The target is a single-stranded DNA-binding protein from Lactobacillales, possibly just one domain of it: MINNVVLTGRLTKDMEVKYTNLGKAVASSSVAVQRQYSSANGERESDFINFVIWGKSAENMAKMTAKGSMIGLEGSMQTR

The starting binder is a nanobody (VHH): DVQLVESGGGLVQPGGSLRLSCAASGDIFRILENGWYRQAPGKQRELVATIEDSGTIHYADSVKGRFTISRDNAKNTVYLQMNSLRPEDTAVYYCNALALTRGFPLDIYWGQGTLVTVSS

The site is a run of target strands bearing Lys18, Thr20, Ser28, Asn50, Phe51, Val52 and Trp54, together with loop residues such as Asn21, Leu22 and Arg80. The binder's CDR1 reaches Arg80, Trp54 and Asn21, CDR2 meets Asn21, Leu22 and Lys24, and CDR3 lies against the strands. Two framework residues also touch the target's Asn21. Numbering runs sequentially along each chain and follows no antibody scheme. All structures and shifts in binding here come from computation, not experiment.

Each mutant is built on the baseline, the best design so far, and compared with it. Swaps are always in the binder.

The first mutant changes phenylalanine 104 to valine and aspartate 107 to glutamine, and predicted affinity falls. In CDR3, Phe104 lies against the target's Asn50, Phe51 and Val52 and makes a backbone hydrogen bond to Ser28. Valine loses all of this and only grazes target Lys13, while glutamine gives up a salt bridge to target Lys18. Either loss could contribute.

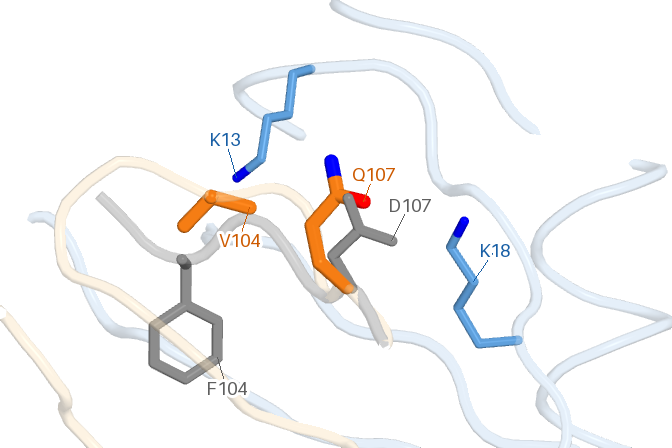
Phenylalanine 104 to valine and aspartate 107 to glutamine, with old side chains gray, new ones orange, and target Lys13 and Lys18 blue. Dashes in these pictures mark polar contacts in a single prediction; the discussion ignores those that don't recur across predictions.

Swapping histidine 58 to asparagine and aspartate 107 to asparagine leaves predicted affinity about level, so the baseline stays. Asn58 in CDR2 rests on target Leu22 as histidine did. Asn107 loses the salt bridge to target Lys18, which suggests that this charge pair is worth little, unless the other swap compensates.

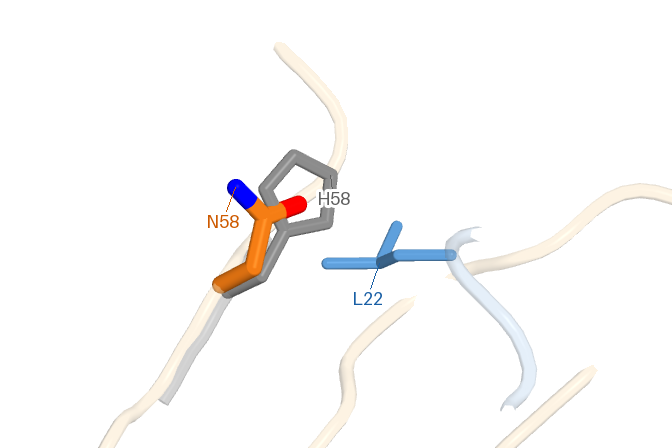
Histidine 58 to asparagine, beside target Leu22.

With glycine 35 to asparagine and isoleucine 108 to glutamate, the mutant is expected to be a weaker binder. Asn35 in CDR1 adds a hydrogen bond to target Asn21, but the binder's Asn96 loses its own, and its Tyr37 and Thr50 stop packing there. A side chain where glycine had none may crowd these neighbours. Glu108 in CDR3 finds no lasting partner, where isoleucine brushed target Tyr19.

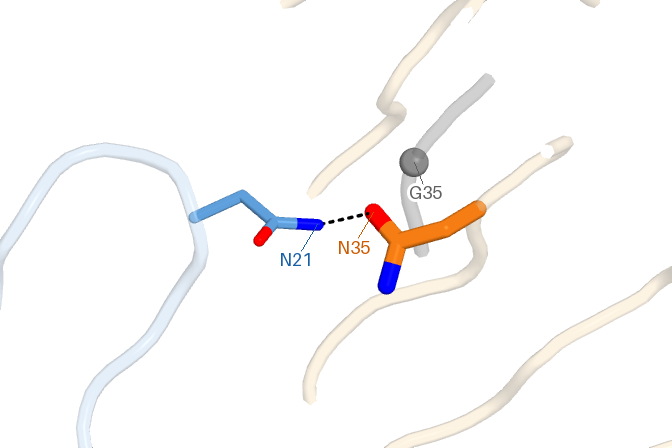
Glycine 35 to asparagine, beside target Asn21.

Next come leucine 32 to valine and leucine 100 to valine, and predicted affinity falls sharply. In the baseline, Leu32 of CDR1 sits against target Trp54, and Leu100 of CDR3 against target Val52. The shorter valines may fail to reach these hydrophobic partners, but the mutant cannot be placed reliably on the target, so its contacts are unknown.

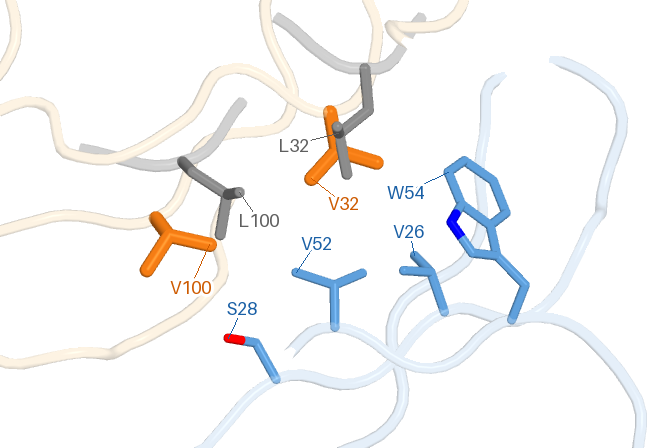
Leucines 32 and 100 to valine, with target Val26, Ser28, Val52 and Trp54.

Pairing leucine 32 to threonine with leucine 100 to valine is expected to give a much weaker binder. Threonine is both shorter and more polar than leucine, plausibly a poor match for target Trp54. Again the modelled placement is too uncertain to read. Because this mutant and the previous one share Val100, neither reveals the separate cost of changing position 32.

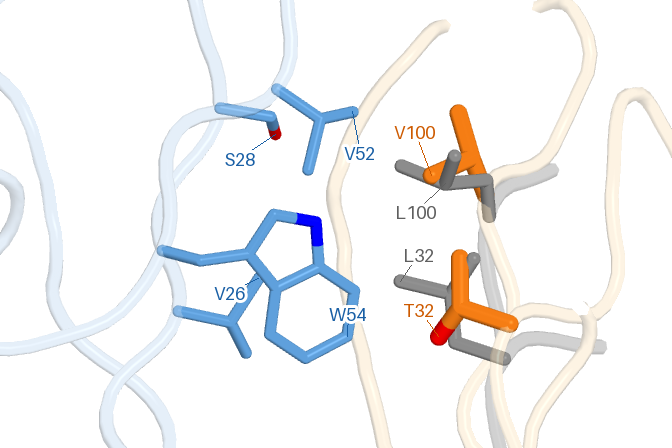
Leucine 32 to threonine and leucine 100 to valine, near target Val52 and Trp54.

When phenylalanine 29 goes to aspartate and asparagine 96 to tyrosine, predicted affinity falls steeply. Asp29 in CDR1 trades a backbone hydrogen bond with target Arg80 for a salt bridge, and Tyr96 in CDR3 still bonds to target Asn21. Both look reasonable locally, yet elsewhere CDR3 loses contacts with the target's Val26, Ala27 and Ser28. One possibility is that the bulky tyrosine displaces the loop.

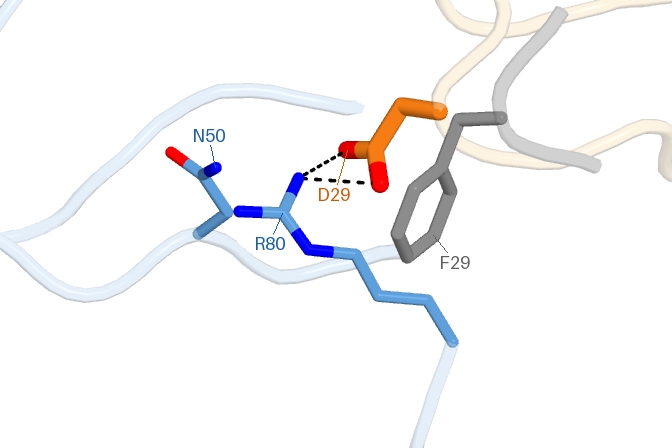
Phenylalanine 29 to aspartate, with target Asn50 and Arg80.

The mutant carrying leucine 100 to valine and phenylalanine 104 to tyrosine is expected to bind more weakly. Val100 loses touch with target Val52, although the binder's Leu32 now reaches it. Tyr104 keeps target Asn50 but lets go of Phe51, Val52 and the bond to Ser28. An aromatic ring at 104 is apparently not enough to keep this altered loop seated.

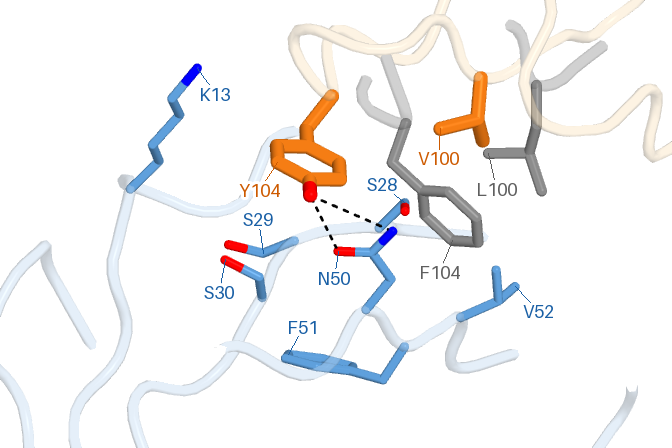
Leucine 100 to valine and phenylalanine 104 to tyrosine, near target Ser28, Asn50, Phe51 and Val52.

With proline 105 to aspartate and aspartate 107 to asparagine, predicted affinity rises. Pro105 in CDR3 only skimmed target Ser28, whereas Asp105 forms a salt bridge with target Lys13. Asn107 gives up the bridge to target Lys18, so the negative charge effectively moves between lysines. Since Asn107 appeared earlier in a neutral pair, Asp105 is the likelier source of the gain, though it is not tested alone. Both swaps enter the baseline.

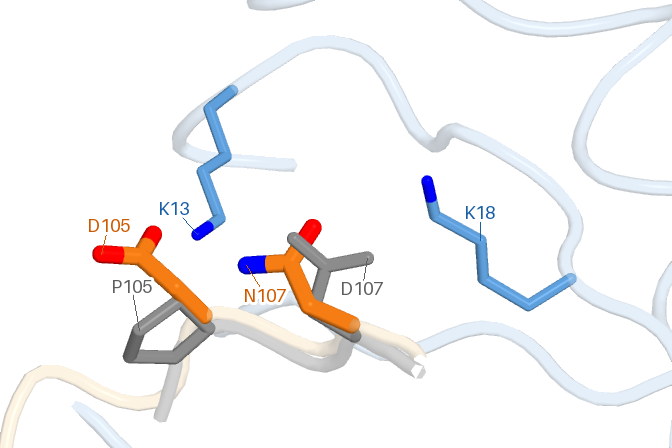
Proline 105 to aspartate and aspartate 107 to asparagine, with target Lys13 and Lys18.

Changing phenylalanine 29 to glutamate and glutamate 33 to tyrosine makes predicted affinity fall a long way. In the baseline's CDR1, Phe29 leans on target Arg80, while Glu33 lies against target Thr20 and hydrogen-bonds to both the backbone and side chain of Asn21. Tyrosine probably cannot reproduce the carboxylate's bonds, but there is no trustworthy model of this complex to check against.

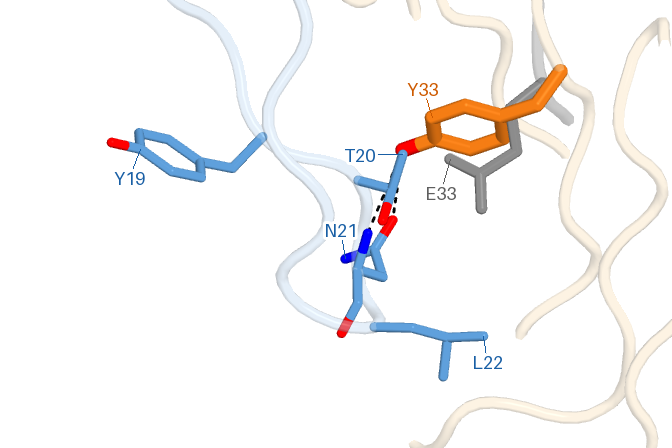
Glutamate 33 to tyrosine, with target Tyr19, Thr20, Asn21 and Leu22.

Leucine 98 to tyrosine, combined with aspartate 105 to isoleucine, is expected to make a far weaker binder. Leu98 in CDR3 rests on target Lys18 and Thr20. Tyrosine instead bonds to the backbone of target Tyr19 and Asn21, and the binder's Glu33 loses its hold on Asn21. Isoleucine also removes the salt bridge to target Lys13. The new hydrogen bonds seem a poor exchange for those losses.

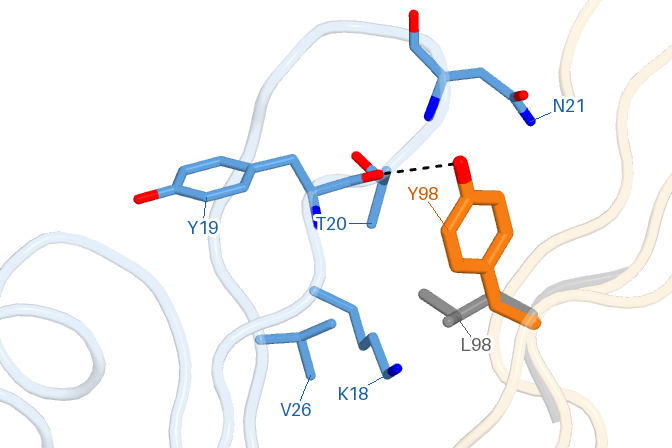
Leucine 98 to tyrosine, with target Lys18, Tyr19, Thr20, Asn21 and Val26.

After the swaps phenylalanine 104 to leucine and asparagine 107 to aspartate, predicted affinity falls. Leu104 retains only the contact with target Asn50, losing the packing on Ser28, Phe51 and Val52 and the backbone bonds that Phe104 makes to Lys13 and Ser28 in this baseline. Asp107 restores the salt bridge to target Lys18, but that apparently cannot make up for losing the broad, flat ring.

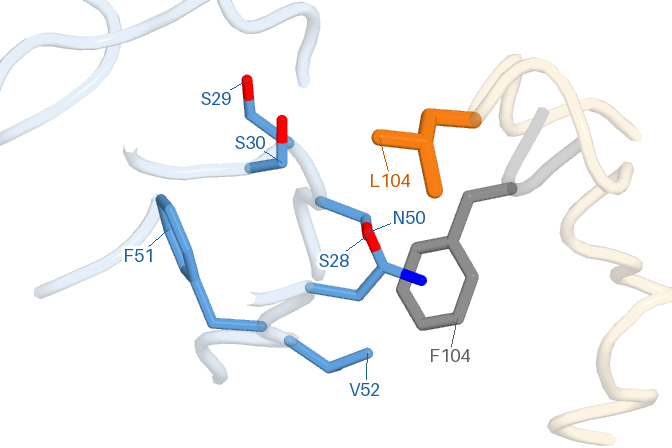
Phenylalanine 104 to leucine, near target Ser28, Asn50, Phe51 and Val52.

A mutant with glutamate 33 to asparagine and threonine 50 to tyrosine is expected to bind much more weakly. The shorter Asn33 loses the hydrogen bonds to target Asn21. Tyr50 in CDR2 covers target Leu22 as well as Asn21, but the binder's Leu47 comes off Asn21 and its Glu52 loses a salt bridge to target Lys24. Lost reach and added bulk may both disturb the fit around this loop.

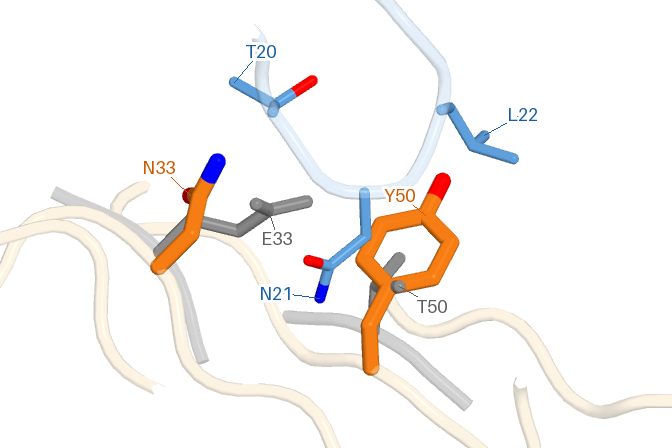
Glutamate 33 to asparagine and threonine 50 to tyrosine, with target Thr20, Asn21 and Leu22.

When arginine 30 goes to asparagine and isoleucine 57 to threonine, predicted affinity rises. Arg30 in CDR1 hydrogen-bonds to target Gln78 but holds its positive charge near Arg80. Neutral Asn30 settles against that arginine, plausibly relieving repulsion, and the binder's Asn107 gains a hydrogen bond to target Lys18. Position 57 in CDR2 has no stable contact before or after, though an indirect effect is possible. Both swaps join the baseline.

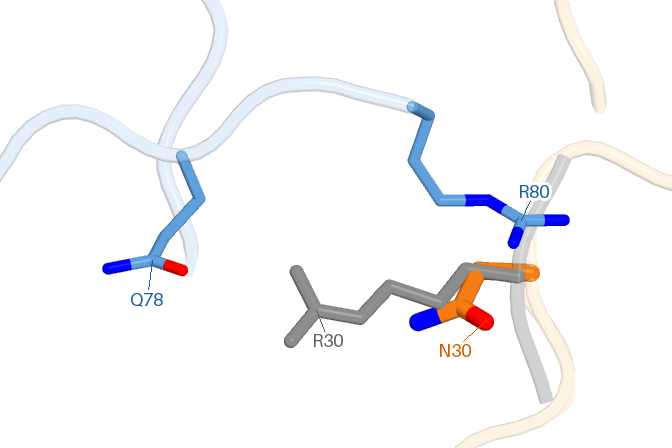
Arginine 30 to asparagine, with target Gln78 and Arg80.

Swapping asparagine 96 to arginine and phenylalanine 104 to tyrosine lowers predicted affinity. Arg96 still bonds to target Asn21 and adds a bond to the backbone of Tyr19. Tyr104 keeps most of the ring's packing but loses the backbone bond to target Lys13, and the binder's Asn107 loses its bond to target Lys18. These mixed changes do not clearly explain the result.

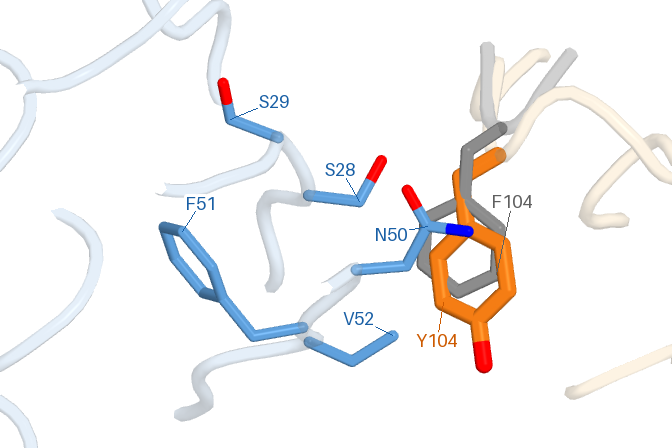
Phenylalanine 104 to tyrosine, near target Ser28, Asn50, Phe51 and Val52.

With phenylalanine 29 to tyrosine and leucine 100 to tyrosine, the design is expected to be a much weaker binder. Tyr29 still touches target Arg80 but loses the backbone hydrogen bond. Tyr100 presses on target Val52, which Leu100 only grazes in this baseline, while the binder's Phe104 loses its backbone bond to target Ser28. The larger side chains may shift both loops out of position.

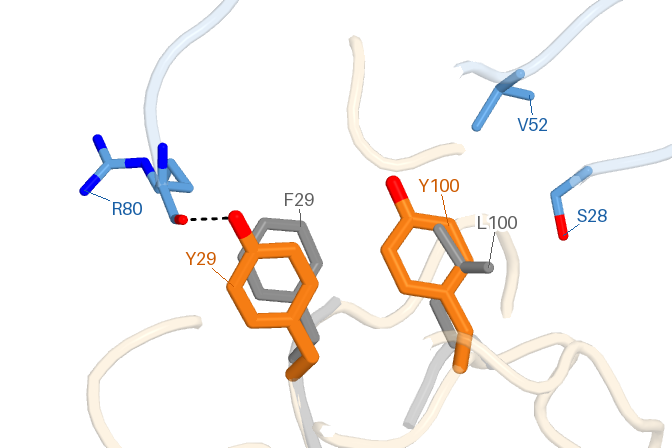
Phenylalanine 29 and leucine 100 to tyrosine, with target Ser28, Val52 and Arg80.

Combining phenylalanine 29 to tyrosine with phenylalanine 104 to serine brings a large fall in predicted affinity. Tyr29 makes only glancing contact with target Asn50 and Arg80. Ser104 keeps the backbone bond to target Lys13 but none of the packing, as might be expected of a small, polar side chain. CDR1 and CDR3 thus each appear to lose an anchor.

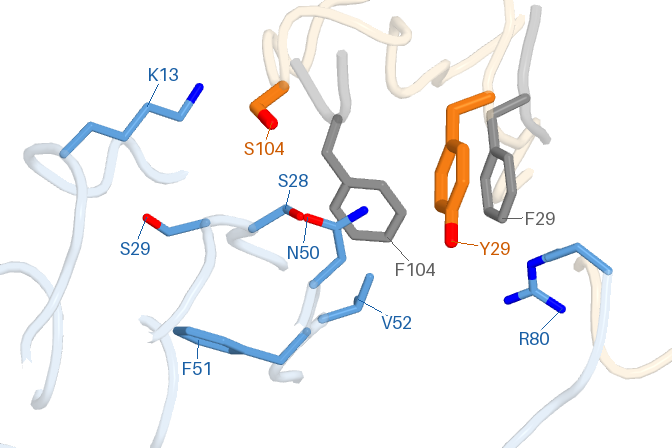
Phenylalanine 29 to tyrosine and phenylalanine 104 to serine, near target Lys13, Asn50, Phe51, Val52 and Arg80.

The best design overall carries arginine 30 to asparagine, isoleucine 57 to threonine, proline 105 to aspartate and aspartate 107 to asparagine. Its interface is modelled with confidence, and it is expected to be a far stronger binder than the starting nanobody.

Its sequence is: DVQLVESGGGLVQPGGSLRLSCAASGDIFNILENGWYRQAPGKQRELVATIEDSGTTHYADSVKGRFTISRDNAKNTVYLQMNSLRPEDTAVYYCNALALTRGFDLNIYWGQGTLVTVSS

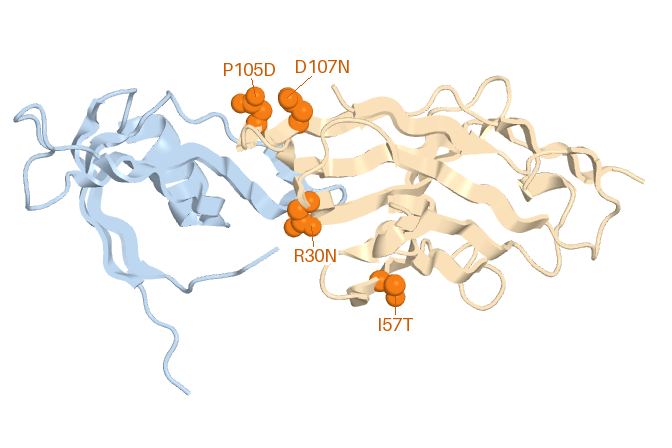
The whole final complex, with the target pale blue, the binder pale orange and the side chains that differ from the start as orange spheres.

For this target, the predictions favor a binder that lies closely against the strands and surrounds Asn21. On the strands, they prefer phenylalanine at binder position 104, covering target Asn50, Phe51 and Val52, supported by leucines at binder positions 32, 98 and 100. The binder's Leu106 also packs here but is untested. Around target Asn21, they favor keeping the binder's Glu33, Tyr37 and Asn96 as hydrogen-bonding partners, with small residues at 35 and 50. Charge seems to matter by location: an acid at binder position 105 suits target Lys13, a neutral amide at 107 suffices for target Lys18, and Phe29 with a neutral residue at 30 suits target Arg80.

Since the swaps come in pairs, these preferences remain inferences. With that caution, the predictions argue against shortening the hydrophobic side chains, replacing either interface phenylalanine even with tyrosine, placing positive charge beside target Arg80, and adding bulk around target Asn21 that gains new contacts at the expense of existing ones.